User: The target is HisF, a subunit of imidazole glycerol phosphate synthase: MQRLIARLDVKNGIVIKGIHLEGQRRIGAPVELAANYYAQGVDEVLFMDSVASLYGRSNLFDTITEACKQVFVPITIGGGLRSVEDVELALAAGADKVAVNSALVRTPELATQIATLYGRQCLVASIEAKRVASGWEAYISNGREPTGRDVLDWVRELERRGAGEILLTSVDQEGTQRGFDIELCEAVEKAVRIPIVASGGAGKVRHLSQLDQTVHLQGIAIASLLHYGKATVAELKSALSDAHARKWVGACSQ

The starting nanobody is: EVQLQESGGGLVQAGGSLRLSCAASGSISSLHRVGWYRQAPGKQREVVAVIRSFGRKRYVDSVKGRFTISRDNAKNTVYLQMNSLKPEDTAVYYCNVGYYYGYTLGEWGKGTLVTVSS

The two are predicted to dock like this:
């Protein structure tokens, strides 16, 4: 079954959406947006701290705590989590899963530490993939800094070390609204057995069906289509061949 | 896949108490989420309470302070203690769990009926 995930990139307490080359659009309050998408039937919510700063991290934990009062689907928090201690704080705030990128690149053993303490289902390995001559290279710092790691080798290592899920963001497609990097998604799907969440590039409902025609991923993370009001959760799920149907509601919705 | 069996429902007067149990056919210690849901006649199934990762409990506003969710991993059992019951709490109550590869809920059981008379 395929999960639809609302991705909320947060900077200084506000949900933002990057324009492909530069610039950012301010979208709205994170808790209000998450509650709206939850009411529409989204399967999970993903909050990403767009900057690894002390203020951003502090605001994001408070955001998670407030979101948990209204959002009863799984919540993932990512961005700037650097240690087991940071992961513990995120979980204590109410997150169900954590998404980690640069800290795994720096200290791959952290994957095993998190999986041992909290279970592999807690760790989402966040991969920012950019096309290079030999395939794809893993990036950090919101796609700005190369790591020298081949994406396919890196996702296999992360699976072996205990990651429970891959969040796969196409650096080349993110913010373009021209569609997913389907070749990348297919290559990673063949490389690992753990669930994959595709992210980056969707600008039309049909981009979801185009991806689904080639590769059957367990999750799809959507930002601009939801944030810009271009599609509802129901419309996006209709584009997937095996979309999860949430068969329960929150007490105050509908 | 873990199979779930709800029990403990019944007829109770307003203001009364009931304790629901949810026996699992396998280990629940590694499960991501456990929760109680309810469906009143003619309504959609709604969430009542969940235990999130790391043991944090959440309740919908309509039951907060009256209901308590808990789990006993050694017995593979989830509980819902319901106090100060109201006629509006009348519903079929279901438990469900989140699995490792499906961050979504498993199959729904038959549930247990709770009827609260005025």
């Amino acid at each position: 079954m395929q999960r639809l995930i609302a991705r909320l990139d947060v900077k200084n307490g506000i949900v933002i959406k990057g324009i492909h080359l530069e610039g950012q659009r301010r979208i709205g309050a994170p808790v209000e947006l998450a509650a709206n998408y939850y009411a529409q039937g989204v399967d999970e919510v993903l909050f990403m701290d767009s900057v690894a700063s002390l203020y951003g991290r502090s605001n994001l934990f408070d955001t998670i705590t407030e979101a948990c009062k209204q959002v009863f689907v799984p919540i993932t928090i990512g961005g700037g989590l650097r240690s087991v201690e940071d992961v513990e704080l995120a979980l204590a705030a109410g997150a169900d899963k954590v998404a980690v990128n640069s800290a795994l690149v720096r200290t791959p053993e952290l994957a095993t530490q998190i999986a041992t303490l909290y279970g592999r289902q807690c760790l989402v390995a966040s991969i920012e993939a950019k096309r290079v001559a030999s395939g794809w290279e893993a990036y950090i710092s919101n796609g700005r800094e190369p790591t020298g790691r081949d994406v396919l080798d890196w996702v296999r290592e992360l699976e072996r070390r205990g990651a429970g899920e891959i969040l796969l963001t196409s650096v080349d497609q993110e913010g373009t609204q021209r569609g997913f990097d389907i070749e990348l998604c297919e290559a990673v799907e063949k490389a690992v057995r753990i669930p994959i969440v595709a992210s980056g590039g969707a600008g039309k409902v049909r981009h979801l069906s185009q991806l689904d025609q080639t590769v059957h991923l367990q999750g799809i993370a959507i930002a601009s289509l939801l944030h810009y009001g271009k599609a509802t959760v129901a419309e996006l799920k209709s584009a997937l061949s095996d979309a999860h149907a949430r068969k329960w509601v929150g007490a105050c919705s509908q | 896949e873990v199979q779930l069996q709800e029990s403990g429902g019944g007829l109770v007067q307003a203001g009364g108490s009931l304790r629901l149990s949810c026996a699992a056919s396998g280990s629940i210690s590694s499960l991501h989420r456990v929760g109680w849901y309810r469906q009143a006649p003619g309504k959609q199934r709604e969430v009542v309470a969940v235990i999130r990762s790391f043991g944090r409990k959440r309740y919908v506003d309509s039951v907060k302070g009256r209901f308590t969710i808990s789990r006993d991993n050694a017995k593979n059992t989830v509980y819902l203690q319901m106090n100060s019951l109201k006629p509006e709490d009348t519903a079929v109550y279901y438990c469900n769990v989140g699995y490792y590869y499906g961050y979504t809920l498993g199959e729904w059981g038959k549930g247990t009926l709770v009827t609260v008379s005025s």

How does it sit?

Expert: All structures and binding outcomes here are computed predictions, not measurements. Numbering runs sequentially along each chain, without an antibody scheme.

Framework residues Tyr37, Arg45, Val47 and Trp108 gather around the target's Trp248, while Val47, Val50, Arg58 and Val60 pack against its Phe72. Arg33 in CDR1 and Arg52 in CDR2 form salt bridges with target Asp96. CDR2 also reaches the helix bearing target Leu91, and CDR3 touches target Lys97, Gln121 and Pro195.

User: What does Tyr103Ser do in CDR3?

Expert: Computed binding goes down. Tyrosine packs against target Lys97, whereas serine only grazes Met1 and Arg3. Binder Leu31 gains contact with target Gln121, but that apparently cannot replace the ring's packing. Tyrosine stays.

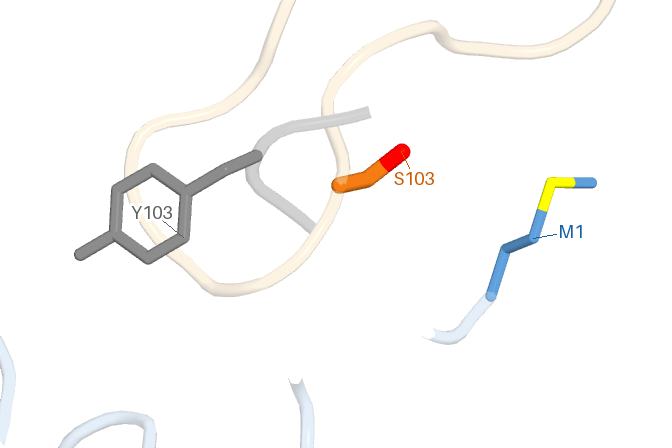
Tyr103Ser near target Met1, with the old binder overlaid on the new pose, the old side chain gray, the new orange and target residues blue. Dashes in these pictures mark polar contacts in a single prediction; the text counts only contacts that most of the models share.

User: And Arg56Val in CDR2?

Expert: This is predicted to strengthen binding, and it carries forward. Arginine hydrogen-bonds to the backbone of target Ala92 and touches Ala93; valine packs against Ala92 and Gly94. A compact nonpolar group probably suits these small residues at the helix end better than a long, charged one.

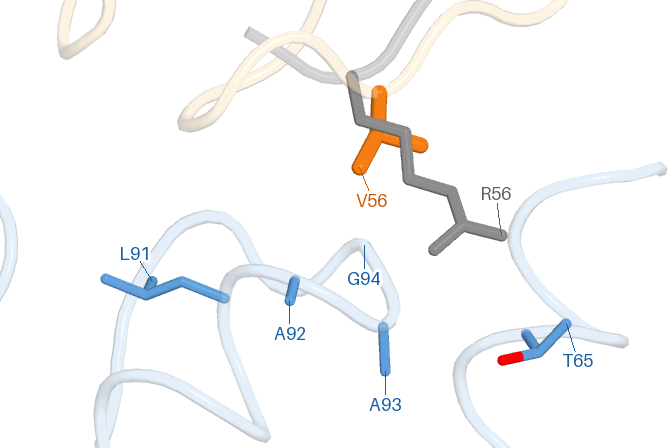
Arg56Val beside target Leu91, Ala92, Ala93 and Gly94.

User: What about Ser30Arg in CDR1?

Expert: Computed binding goes up, making this the best design so far. Serine has no steady contact, and arginine only brushes target Leu117. The benefit may be indirect: binder His32 gains a hydrogen bond to target Gln121 and Arg33 packs against Asp96, although Leu31 and Glu46 lose contacts.

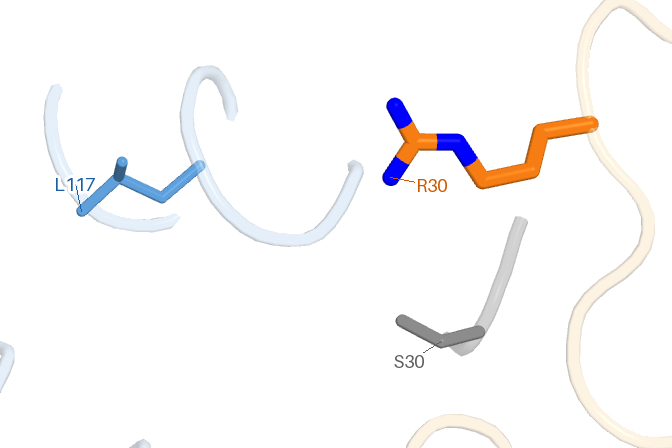
Ser30Arg near target Leu117, with the old binder overlaid on the new pose.

User: How does Tyr99Gly fare in CDR3?

Expert: It is predicted to destabilize the complex and is not kept. Tyrosine scarcely touches target Glu44, and glycine has no steady partner. However, binder Tyr103 loses target Arg193 and Ile194, and Leu105 loses Met1, suggesting that the ring supports the loop's shape in this design.

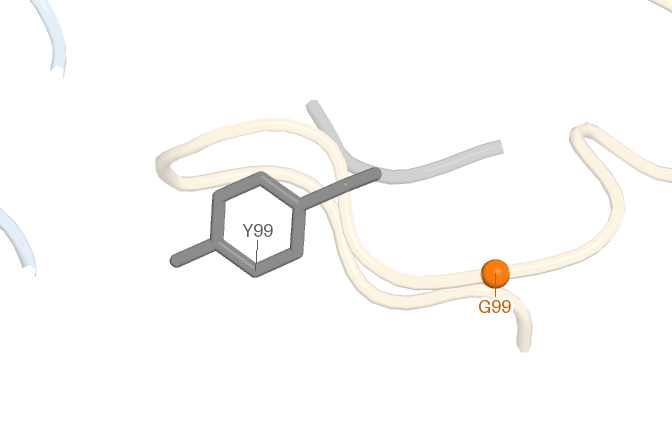
Tyr99Gly, with the old binder overlaid on the new pose and no target residue close enough to draw.

User: Suppose we combine Phe54Ile, Val56Tyr, Arg58His and Tyr99Glu?

Expert: Computed binding falls sharply, so the variant is dropped. Beforehand, Phe54 packs against target Glu88, Leu91, Ala92 and Tyr118, Val56 against Gly94, and Arg58 against Cys68, Lys69 and Phe72, while Tyr99 grazes Glu44. The variant cannot be placed reliably, leaving its contacts unknown and no single substitution to blame.

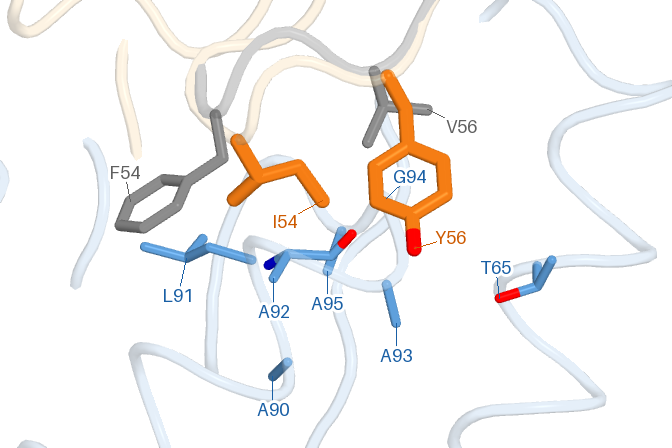
Phe54Ile and Val56Tyr overlaid on the earlier design's pose, near target Leu91, Ala92 and Gly94.

User: What about Arg33Asn, Arg52Tyr, Val56Tyr and Tyr101His?

Expert: These are predicted to weaken binding greatly and are discarded. Both salt bridges to target Asp96 depend on the replaced arginines, as do hydrogen bonds to the backbone of Val71, Phe72 and Gly94. Val56 and Tyr101 pack against target Gly94 and Gln121, respectively. No dependable pose emerges. Lost charge pairing is a plausible cause, as is crowding by Tyr56.

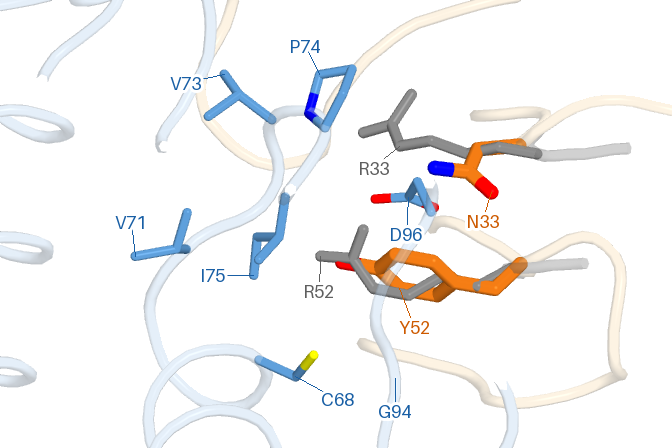
Arg52Tyr and Arg33Asn overlaid on the earlier design's pose, near target Val71, Pro74, Gly94 and Asp96.

User: And Phe54Leu, Tyr101Ile and Leu105Tyr?

Expert: Together they are predicted to stabilize the complex, and all carry forward. Leu54 keeps target Glu88, Leu91 and Ala92 but loses Tyr118, while Ile101 retains Gln121. Where Leu105 packs only against target Met1, Tyr105 adds Arg3 and His244, hydrogen-bonding to the latter. Its longer reach may outweigh binder His32 losing target Gln121, though its contribution is not isolated.

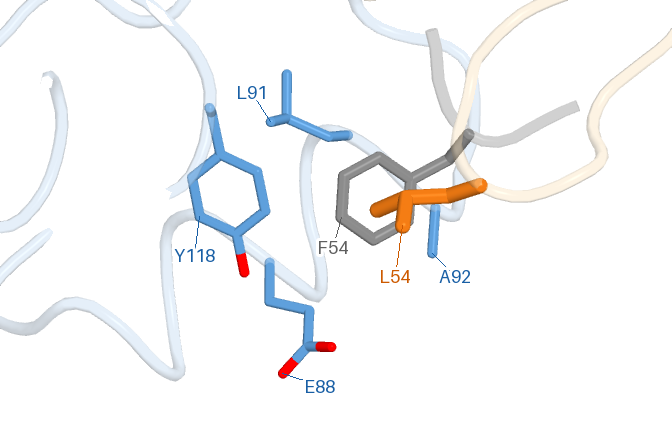
Phe54Leu beside target Glu88, Leu91, Ala92 and Tyr118.

User: What happens with Leu31Phe, Tyr59Phe and Tyr100Glu?

Expert: Computed binding drops steeply, and none is kept. Phe31 gains packing on target Leu117, Tyr118 and Gly119, while position 59 still just brushes Phe72. Tyr100 hydrogen-bonds to the backbone of target Met1 and packs against Arg3, Pro195 and Gln218; glutamate holds none of these, and the pose shifts. Losing that ring may be the main cost.

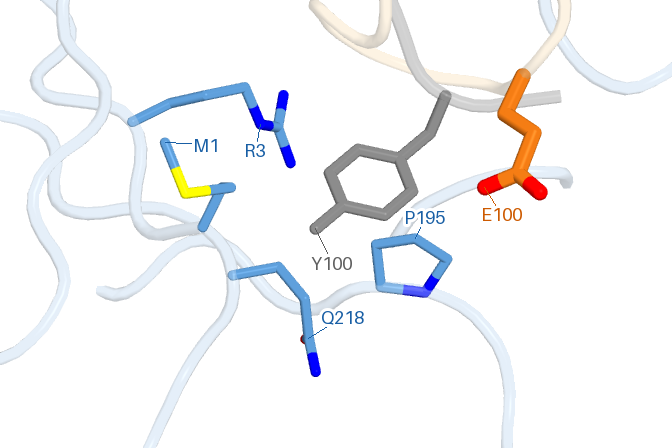
Tyr100Glu with target Met1, Arg3, Pro195 and Gln218.

User: How about Arg30Gln, Val56Ser and Tyr105Val?

Expert: The predicted complex is much less stable, so the best design so far stands. Gln30 keeps its backbone hydrogen bond to target Gln121 but lacks arginine's bond to the Thr116 backbone. Ser56 only skims target Gly94, and Val105 retains Met1 without Arg3 or His244. The binder shifts, perhaps because several footholds loosen together.

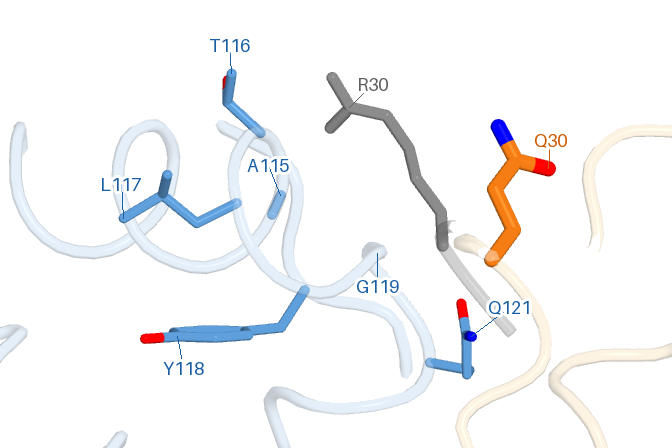
Arg30Gln near target Thr116, Gly119 and Gln121.

User: And Arg30Lys, Arg52His, Leu54Gln and Tyr105Ile?

Expert: This set is predicted to weaken binding and is set aside. Lys30 also misses target Thr116, despite its positive charge. His52 bonds to the backbone of target Leu91 instead of Gly94 and loses the Asp96 salt bridge, which binder Arg58 takes up. Gln54 trades target Glu88 and Ala92 for Tyr118, and Ile105 has no steady contact. Any of these could contribute.

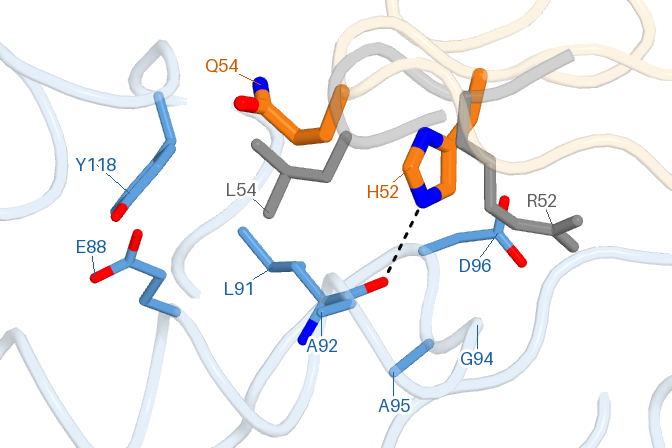
Arg52His and Leu54Gln near target Leu91, Gly94, Asp96 and Tyr118.

User: What does Leu31Met do by itself?

Expert: Computed binding goes down, so leucine remains. It barely meets target Gln121, and methionine has no steady contact. Yet the pose shifts, and binder Tyr100 loses target Met1, Arg3 and Pro195. The local contacts do not explain this wider change.

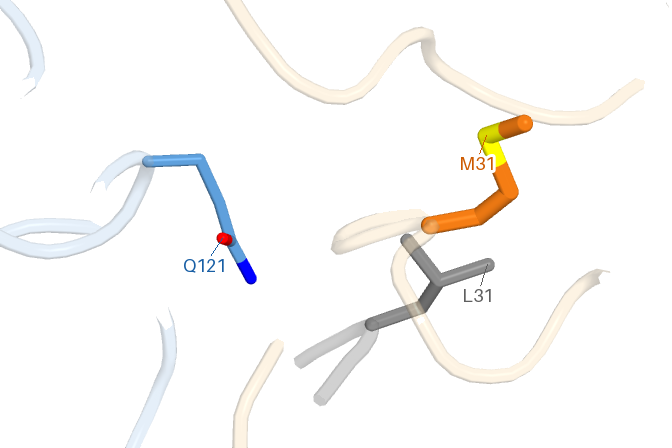
Leu31Met near target Gln121.

User: And Tyr100Gly?

Expert: It is predicted to destabilize the complex severely, and tyrosine stays. Glycine only grazes target Gln121, giving up the Met1 hydrogen bond and the packing on Arg3, Pro195 and Gln218. The pose moves, and neighboring Tyr99 loses contacts too. This lone substitution suggests that Tyr100 anchors CDR3.

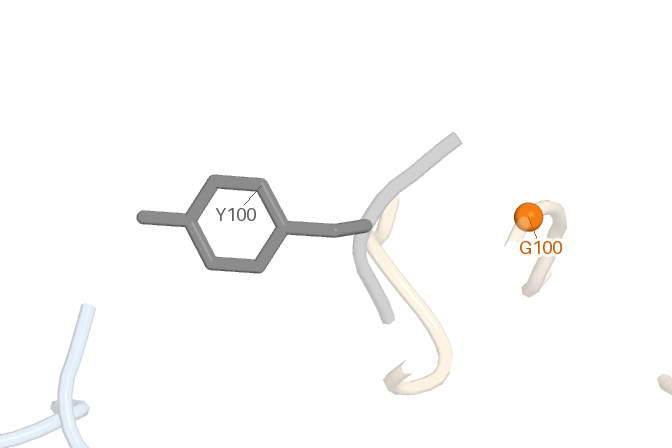
Tyr100Gly, with the old binder overlaid on the new pose and no target residue close enough to draw.

User: What about His32Ser, Arg33Leu, Arg58Asn and Tyr99Gly?

Expert: Computed binding rises, giving a new best design so far. Ser32 keeps target Asp96 but loses Leu91 and Ala95. Leu33 gives up a salt bridge and a hydrogen bond, packing against target Val73, Pro74 and Asp96. Asn58 retains target Cys68 and Phe72, while Gly99 sheds Lys97 and Gln121 and only grazes Pro74.

Binder Tyr105 loses its hydrogen bond, but the framework gains contacts with target Trp248 and Val249. Smaller side chains may let it settle closer. Tyr99Gly, unfavorable alone earlier, is accommodated in this setting, though no one substitution can take the credit.

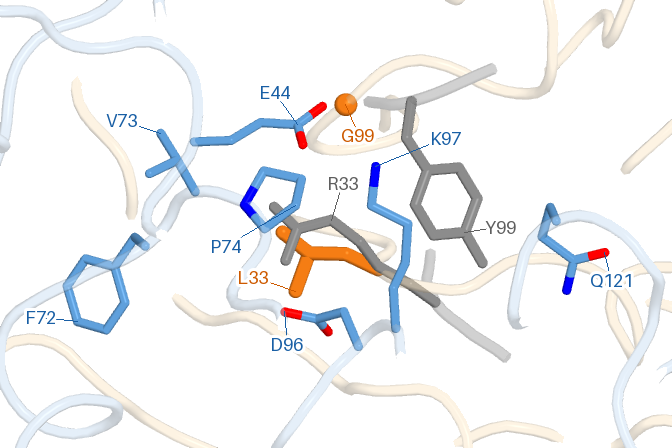
Arg33Leu and Tyr99Gly near target Val73, Pro74, Asp96 and Lys97.

User: Does Gly102Met in CDR3 change anything?

Expert: Computed binding is essentially unchanged, and glycine stays. Methionine packs against target Gln121, where glycine only brushes Pro195, but binder Leu54 loses target Glu88. The added contact brings no evident net benefit.

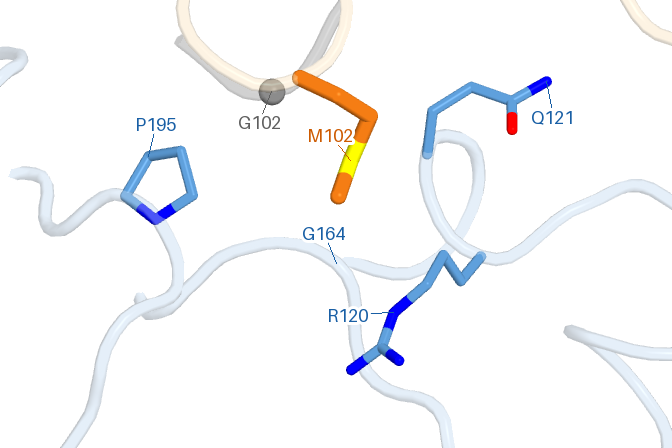
Gly102Met near target Gln121 and Pro195.

User: And Ser29Gly, Leu31Ile, Leu54Met and Tyr103Asn?

Expert: Predicted binding stays about level, and they are not adopted. Gly29 loses a faint touch on target Tyr118, and Ile31 still grazes Gln121. Met54 keeps only target Leu91, while Asn103 keeps Pro195 but loses Ile194. The thinner contacts do not explain the level outcome, but neither Leu54 nor Tyr103 appears indispensable here.

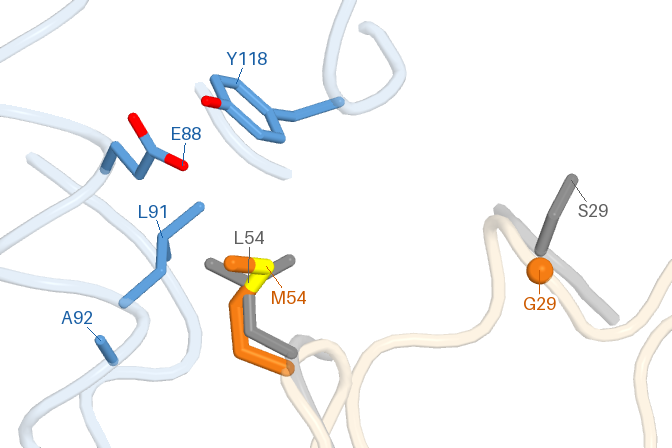
Leu54Met and Ser29Gly with target Glu88, Leu91, Ala92 and Tyr118.

User: What about Ser32Pro, Asn58Phe and Tyr100Ile?

Expert: The combination is predicted to weaken binding and is not kept. Pro32 loosens contact with target Asp96. Phe58 swaps target Cys68 for Lys69, keeping Phe72, which binder Val60 loses. Ile100 gives up target Arg3 with no steady replacement, consistent with a preference for tyrosine there, although the other substitutions may matter.

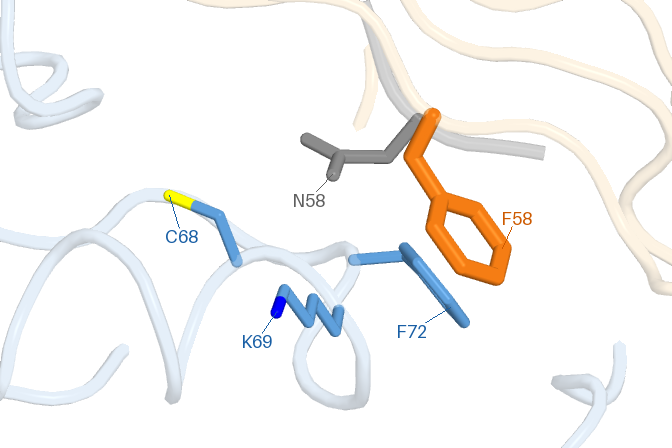
Asn58Phe beside target Cys68, Lys69 and Phe72.

User: Which design is best overall?

Expert: The one combining Ser30Arg, His32Ser, Arg33Leu, Phe54Leu, Arg56Val, Arg58Asn, Tyr99Gly, Tyr101Ile and Leu105Tyr. It is predicted to bind far more strongly than the start, with a confidently modelled interface.

Its sequence is: EVQLQESGGGLVQAGGSLRLSCAASGSISRLSLVGWYRQAPGKQREVVAVIRSLGVKNYVDSVKGRFTISRDNAKNTVYLQMNSLKPEDTAVYYCNVGGYIGYTYGEWGKGTLVTVSS

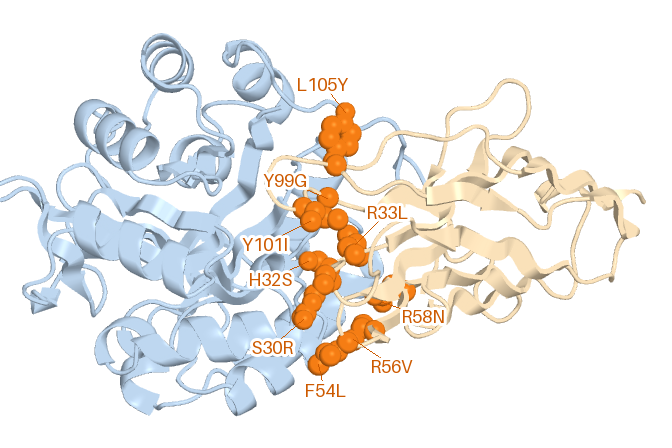
The whole final complex, with the target pale blue, the binder pale orange and side chains that differ from the start as orange spheres.

User: So what does this target want from a binder?

Expert: The predictions favor a largely nonpolar framework surface against target Phe72 and Trp248, supplied by binder Tyr37, Val47, Val50, Val60 and Trp108, though these are never varied. They favor compact Val56 beside target Ala92 and Gly94, and accommodate leucine at binder positions 33 and 54. Arg30 reaches the target's Thr116 backbone, and Arg52 pairs with Asp96; a second salt bridge there appears unnecessary.

In CDR3, they favor tyrosine at 100 against target Arg3, with more tentative support for Tyr105 against Met1 and His244 and Tyr103 against Ile194 and Pro195. They disfavor stripping the ring from Tyr100 and, in the designs where each appears, Met31 and Ser103. Tyrosine at 56 and replacements for Arg52 also look risky, although that evidence comes only from combined substitutions.